The target is an antitoxin VbhA domain-containing protein from Rhizobiaceae.

Target sequence: MSWKSKVIGCFGNVDSSSRTLDEGNARDLILEAKIAGASFEELEREMVWNLYRKGATREQMDKQIDHARRLWSPS

Starting binder, a 72-residue minibinder: SNYYELVSEEIVEEIELNVDYLMRHFDGDDPEDYEIIIDFTLDRVAKLDPDKRKEIEIAIKEIIEEKIKERQ

Computed backbone of the complex, before any changes:
């Protein structure tokens, strides 16, 4: 089972406006994706796929993607 | 242009908003990306006017073709 199957569990709660949904799990997923050789763009694509199918608004998706981007490249 | 004859201006605008968003995240290197963009956009936009689903699909494809040309 690839890191892709875990995306919805880490980033799929569109109702959580301020909660970093299990930030530790999100960081673990991101590490797993990096080890598998994925780019951030690949993670972003999987996030859009999963969130869009669940009815997330464009703003909700942008918020989650921005969060994932910060975790991907902390500085 | 021709798709304004098929669907309302409000529908065209909603198509463009969804297509623009999805195209930022699906870069088109994979031919399946455009089929995904069409399917996702159609599922959302057709809810606005279910009787026009076929016309909406045609408009989506034409709008995507225009946006692809703009990127080249």
């Amino acid at each position: 089972m690839s890191w892709k199957s875990k995306v919805i569990g880490c980033f799929g709660n569109v109702d959580s406006s301020s909660r970093t949904l299990d930030e530790g799990n999100a960081r673990d997923l991101i590490l797993e994706a990096k080890i598998a050789g994925a780019s951030f763009e690949e993670l972003e694509r999987e996030m859009v796929w999963n969130l869009y199918r669940k009815g997330a608004t464009r703003e909700q998706m942008d918020k989650q993607i921005d969060h994932a981007r910060r975790l991907w490249s902390p500085s | 242009s021709n798709y304004y004859e098929l669907v309302s201006e409000e529908i065209v605008e909603e198509i463009e908003l969804n297509v623009d968003y999805l195209m930022r995240h699906f870069d088109g290197d994979d031919p399946e990306d455009y089929e995904i963009i069409i399917d996702f956009t159609l599922d959302r936009v057709a809810k606005l006017d279910p009787d026009k689903r076929k016309e909406i699909e045609i408009a989506i494809k034409e709008i995507i073709e225009e946006k692809i040309k703009e990127r080249q």

Nothing here rests on measurement; every structure and every effect on binding is predicted.

Problem: What happens when the starting binder takes N to D at position 18 and H to F at position 25, both in its first helix?

Solution: The mutant is predicted to bind much more tightly, and both changes are carried forward. The starting binder has no reliable placement on the target. Now binder D18 forms a salt bridge with target R58 and a hydrogen bond to target Y52. Binder F25 lies against target E44, V48 and I65, with a backbone hydrogen bond to R45. Charge pairing and a covered nonpolar patch probably both help, though their shares cannot be separated.

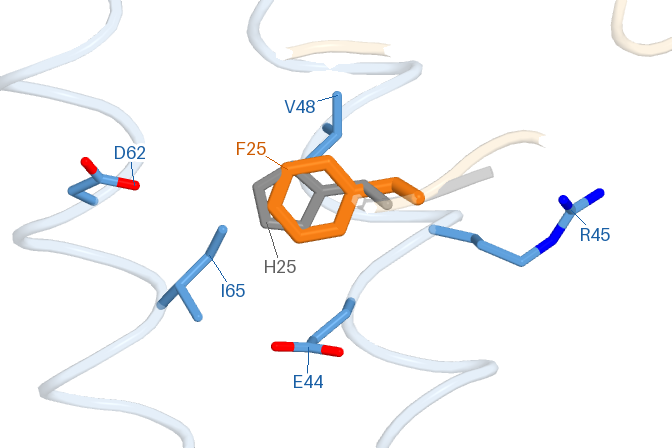
H to F at position 25 beside target E44, R45, V48, D62 and I65, with the old side chain gray, the new one orange and target residues blue. The close-ups each come from a single predicted structure, whose polar contacts are dashed; the text follows the consensus of the predictions, so the two can differ.

Problem: How does the best design so far respond to Y to W at position 21 and K to L at position 47?

Solution: The pair is predicted to be neutral and is not kept. Binder Y21, in the first helix, rests against target R58, M61 and D62 and hydrogen bonds to D62. Tryptophan, also an aromatic hydrogen bond donor, preserves all this and reaches target V48 and Y52. Binder position 47, in the second helix, makes no lasting contact either way.

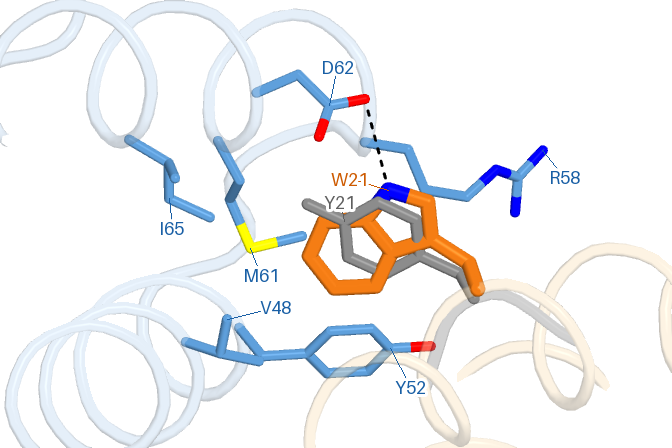
Y to W at position 21, with target V48, Y52, R58, M61 and D62.

Problem: What follows from I to V at position 11 and F to Y at position 26?

Solution: Predicted binding is much weaker, and the mutant has no dependable placement. Binder I11 has no regular contact to lose, whereas F26, in a loop, sits against target R45 and V48. An added hydroxyl may be costly to bury there, although the valine could also affect the binder's fold.

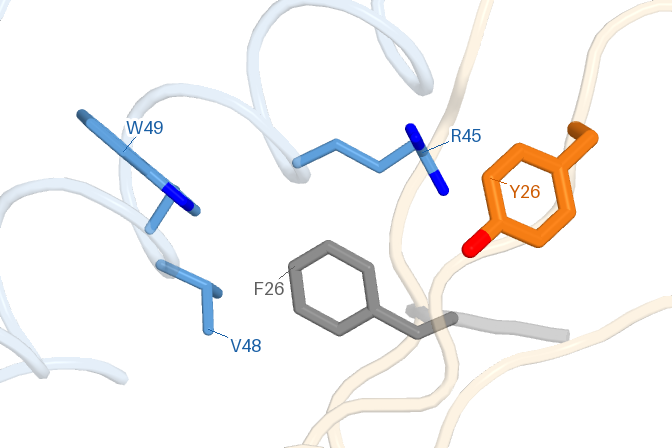
F to Y at position 26, near target R45, V48 and W49.

Problem: What about Y to K at position 21 with F to D at position 26?

Solution: This is predicted to be strongly deleterious, leaving no clear binding mode. The binder rings that cover target M61 and V48 give way to charged groups. Opposite charges are available on target D62 and R45, but pairing with them apparently cannot replace the aromatic packing.

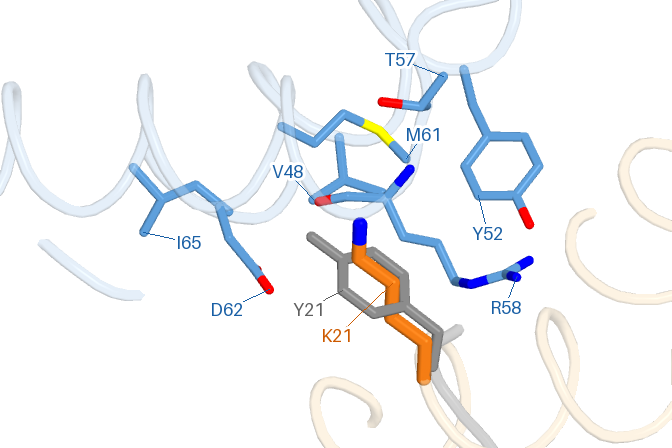
Y to K at position 21, facing target Y52, R58, M61 and D62.

Problem: How do L to I at position 17 and D to P at position 33 affect the binder?

Solution: It is predicted to bind far more weakly. Binder L17 only grazes target R58, and I17 has no lasting contact. In the second helix, D33 gives up its salt bridge with target R45, and the proline meets target W49 instead. The binder shifts, separating its R24 from target D62 and its R44 from target Y52 and A56. The lost charge or proline's rigid backbone could be responsible.

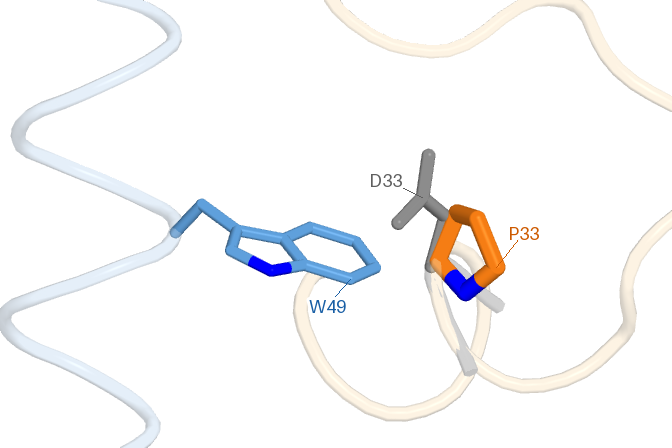
D to P at position 33, beside target W49.

Problem: What is the effect of F to P at position 25 and D to E at position 39?

Solution: The predicted effect is severely deleterious, with no convincing placement. Binder D39 has no persistent contact, so suspicion falls on position 25. Proline removes the ring lying on target E44, V48 and I65, and it lacks the backbone hydrogen that normally holds a helix together.

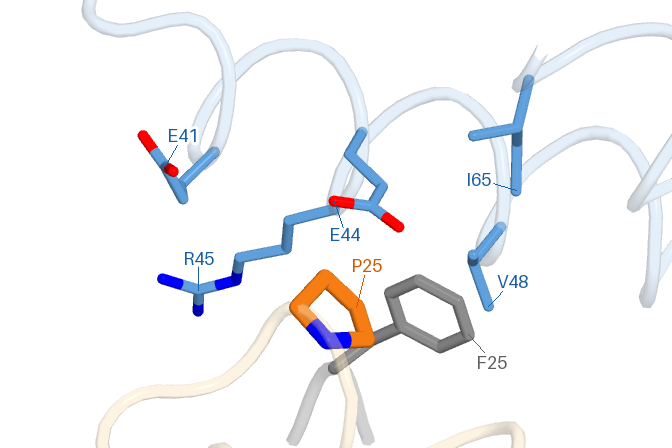
F to P at position 25, among target E44, R45, V48 and I65.

Problem: How does a mutant with L to W at position 17 and F to V at position 40 fare?

Solution: It is predicted to bind much more weakly, and its position becomes uncertain. Binder F40, in the second helix, spans target W49, Y52 and R53. Valine may be too short for that surface and is a poor helix former, while tryptophan may crowd the edge near target R58.

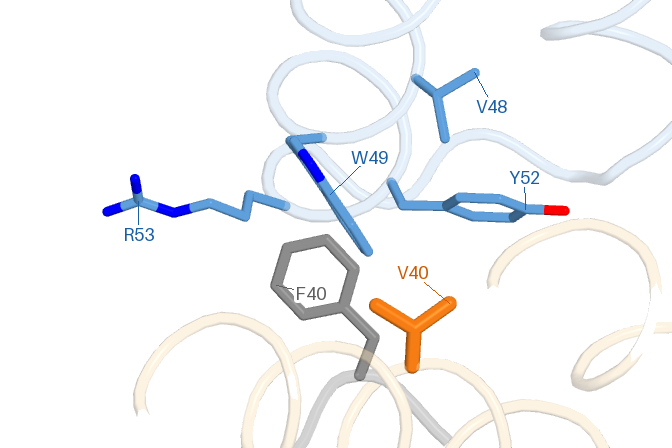
F to V at position 40, with target V48, W49, Y52 and R53.

Problem: What comes of D to Y at position 18 and Y to M at position 21?

Solution: A large loss of binding is predicted, with no settled complex. Tyrosine cannot reproduce the salt bridge from binder D18 to target R58, and methionine cannot donate the hydrogen bond that binder Y21 gives target D62. Either loss could matter.

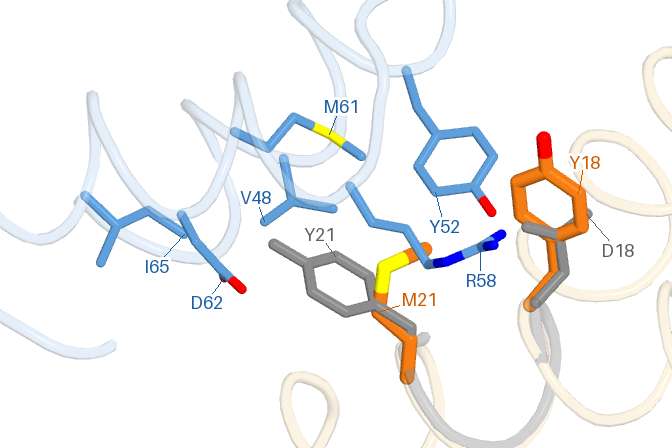
D to Y at position 18 and Y to M at position 21, near target Y52, R58, M61 and D62.

Problem: What if the changes are D to P at position 18 and F to L at position 25?

Solution: They are predicted to be highly deleterious, and the binder cannot be placed with confidence. Proline removes the charge facing target R58 and probably distorts the binder's first helix. Leucine may cover target V48 and I65 less fully than phenylalanine, but it cannot be judged separately here.

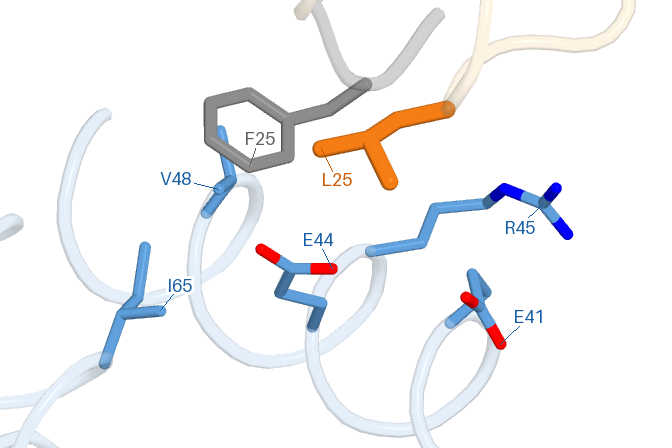
F to L at position 25, beside target E44, R45, V48 and I65.

Problem: Where do L to I at position 17 and R to E at position 24 lead?

Solution: The mutant is predicted to bind far more weakly, without a reliable placement. Binder R24, in the first helix, forms a salt bridge with target D62, so glutamate plausibly turns attraction into repulsion. However, both mutants carrying I17 fare badly, and it may contribute too.

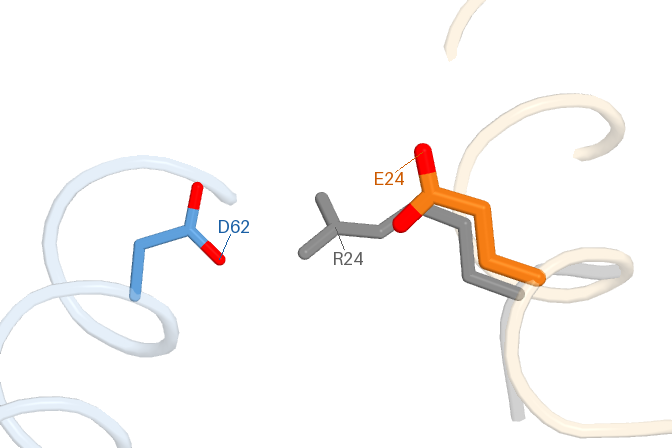
R to E at position 24, opposite target D62.

Problem: What do E to V at position 16 and F to L at position 40 do?

Solution: Together they are predicted to be beneficial, and this mutant becomes the best design so far. Binder position 16 has no lasting target contact before or after. L40 still rests on target W49 and R53 but leaves Y52. That target tyrosine now packs against binder D18, and its backbone accepts a hydrogen bond from binder R44. The smaller leucine may let its neighbours settle closer, though an indirect effect of V16 cannot be excluded.

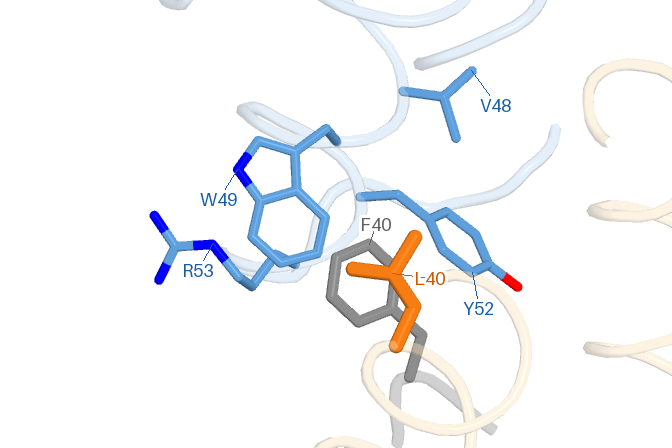
F to L at position 40, with target V48, W49, Y52 and R53.

Problem: How does this design take D to E at position 18 and Y to R at position 21?

Solution: Predicted binding falls sharply, and no clear arrangement remains. Glutamate keeps the charge of binder D18, but its extra length may spoil the fit to target Y52 and R58. Arginine replaces a ring that now touches target Y52, R58, M61 and D62, and it could be repelled by R58.

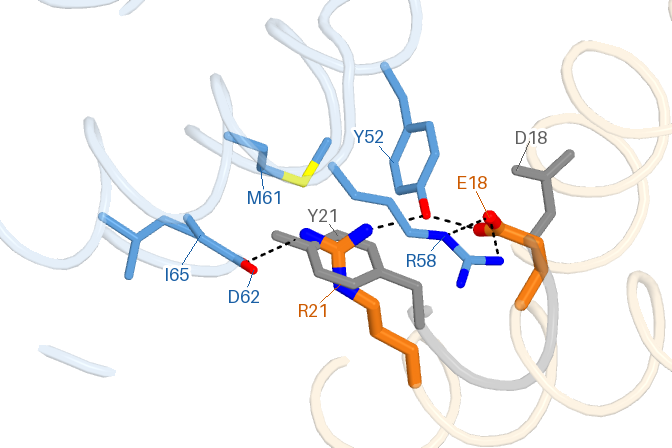
D to E at position 18 and Y to R at position 21, near target Y52, R58, M61 and D62.

Problem: What results from L to K at position 17 and L to M at position 40?

Solution: The mutant is predicted to bind more weakly. Binder K17 brushes target R58 as leucine does, but brings a like charge. M40 keeps target W49 and trades R53 for V48 and Y52, while binder Y21 loses its packing against Y52. Methionine may be disturbing the fit around that target tyrosine.

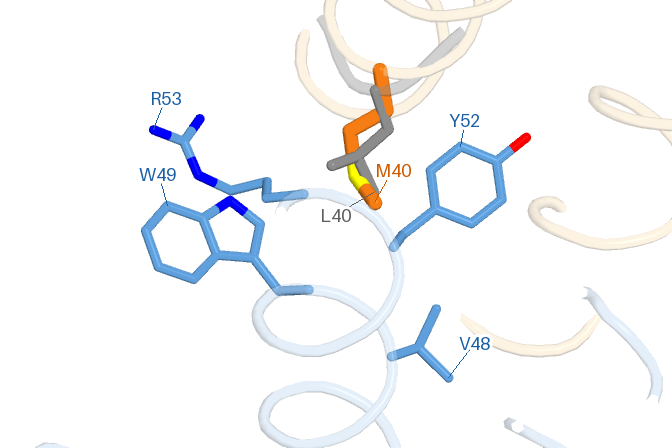
L to M at position 40, beside target V48, W49, Y52 and R53.

Problem: And what of L to R at position 40 with D to G at position 43?

Solution: This pair is predicted to be strongly deleterious. Binder R40 lies on target W49 and Y52, but its positive charge comes close to target R53. G43 loses the faint contact of D43 with that arginine and may loosen the second helix. Binder F26 also leaves target V48, and binder R44 loses its hydrogen bonds to the backbone of target Y52 and A56.

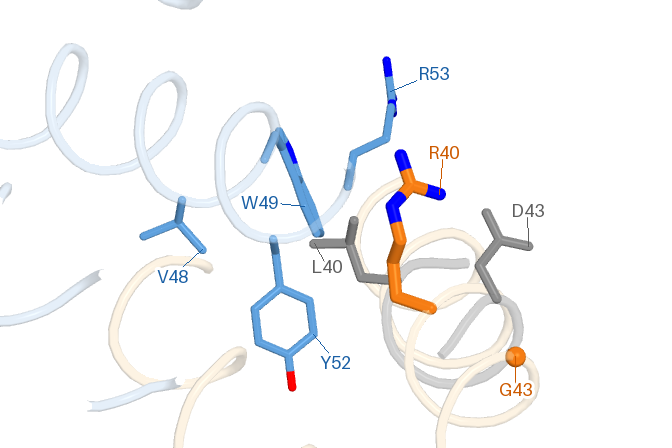
L to R at position 40 and D to G at position 43, with target W49, Y52 and R53.

Problem: How do E to P at position 9 and D to E at position 39 play out?

Solution: The predicted effect is neutral, and neither change is kept. Binder position 9 stays out of the interface. E39 leans on target W49, which D39 only skims in the best design so far, and binder D30 gains a salt bridge with target R45. The contacts do not explain why these additions bring no benefit.

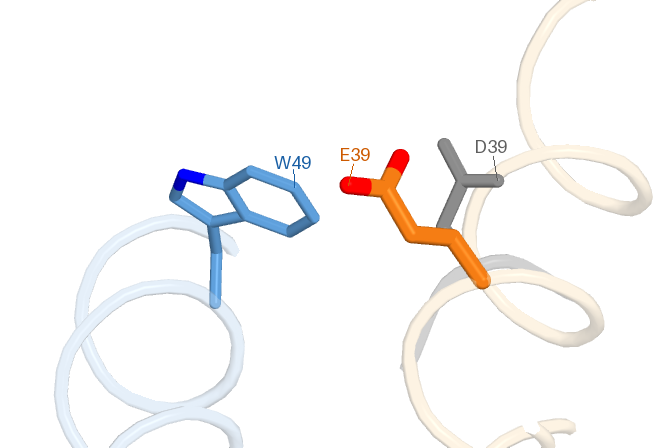
D to E at position 39, next to target W49.

Problem: What happens with D to W at position 33 and R to M at position 44, both in the second helix?

Solution: Weaker binding is predicted. Binder W33 exchanges a salt bridge with target R45 for packing against R45, V48 and W49. M44 touches target R58 without the former charge repulsion, but gives up the hydrogen bonds to the backbone of target Y52 and A56. Target Y52 gains binder L40 and loses Y21, and binder F26 leaves target V48. The new packing seems not to repay these losses.

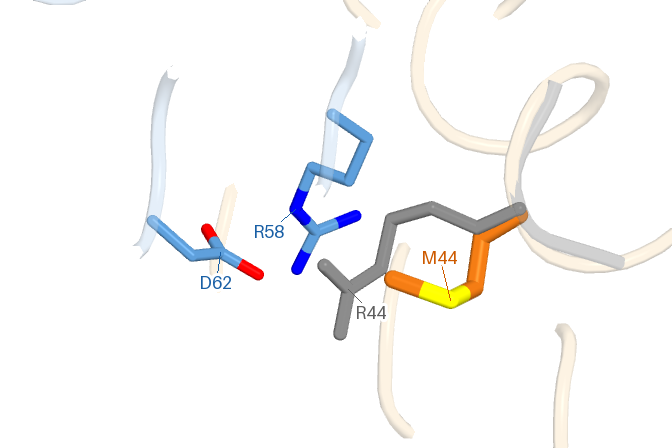
R to M at position 44, near target R58 and D62.

Problem: What is the outcome of L to Q at position 17 and Y to F at position 21?

Solution: The mutant is predicted to bind much more weakly. The binder moves, and neither new residue keeps a regular target contact. Binder D18 no longer packs against target Y52, and binder R44 releases the target backbone. Phenylalanine lacks only tyrosine's hydroxyl, which suggests that the hydrogen bond to target D62 matters, although Q17 may share the blame.

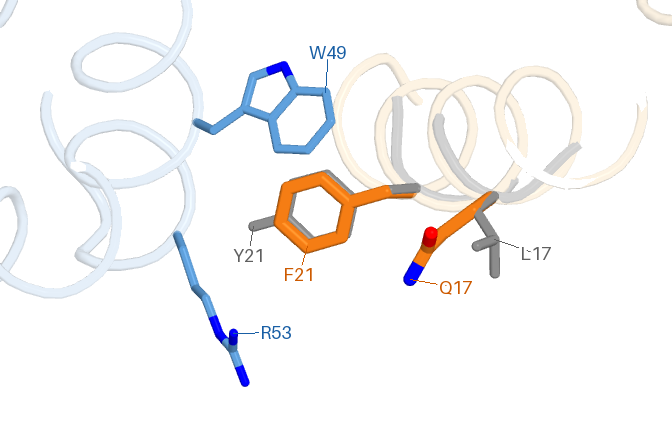
L to Q at position 17 and Y to F at position 21, with target W49 and R53.

Problem: How does the binder respond to Y to E at position 21 and L to W at position 40?

Solution: The changes are predicted to be very deleterious. The binder repositions, with its E21 pairing with target R58. Its W40 spreads over target V48, Y52, T57, R58 and M61 and hydrogen bonds to the backbone of A56. Other contacts appear, including a salt bridge from binder D27 to target R45, but binder D18 loses its hold on target Y52 and R58. The new arrangement appears to be a poor substitute.

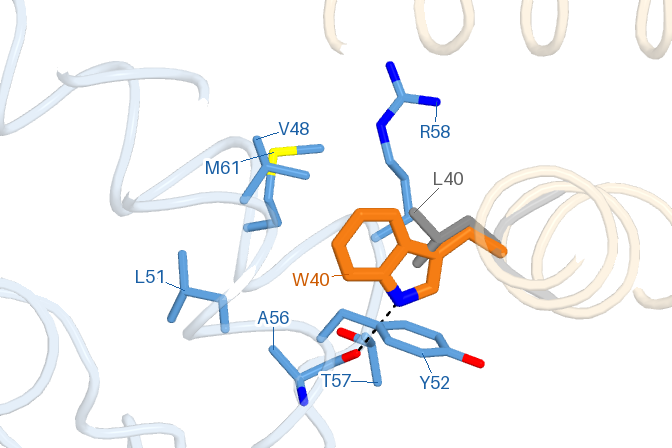
L to W at position 40, among target V48, Y52, A56, T57, R58 and M61.

The best design overall carries N to D at position 18, H to F at position 25, E to V at position 16 and F to L at position 40. It is predicted to bind much more tightly than the starting binder, with a confidently modelled interface.

Final sequence: SNYYELVSEEIVEEIVLDVDYLMRFFDGDDPEDYEIIIDLTLDRVAKLDPDKRKEIEIAIKEIIEEKIKERQ

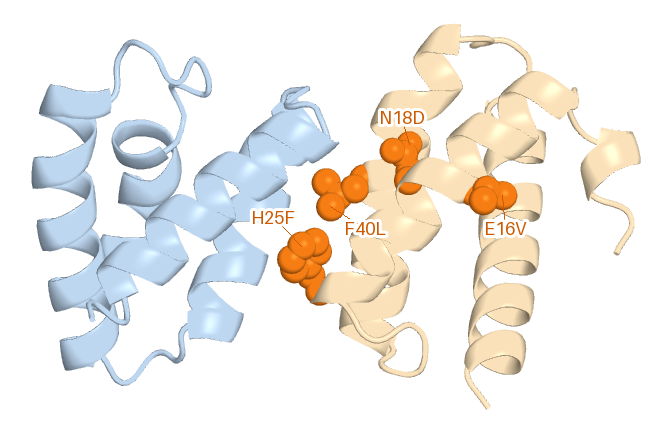
The whole final complex, with the target pale blue, the binder pale orange and side chains that differ from the start as orange spheres.

Against this target, the predictions favor nonpolar packing bordered by matched charges. Because the changes come in pairs, preferences at single positions are inferences. On the binder's first helix, they favor a short acid at position 18 for target Y52 and R58, an aromatic hydrogen bond donor (Y or W) at 21 for target M61 and D62, and a positive residue at 24 for D62. Phenylalanines at binder positions 25 and 26 cover the patch around target V48.

On the second helix, they favor an acid at position 33 for target R45, a medium nonpolar residue, preferably leucine, at 40 for target W49 and R53, and arginine at 44 for the backbone of target Y52 and A56. Binder L22 and I36, never varied, add packing against target Y52 and W49 respectively.

The predictions argue against proline or glycine in the contacting stretches of helix, charged replacements for the interface rings, an acid facing target D62, and a positive or very bulky residue at binder position 40. They favor preserving the existing polar network over adding contacts that displace it.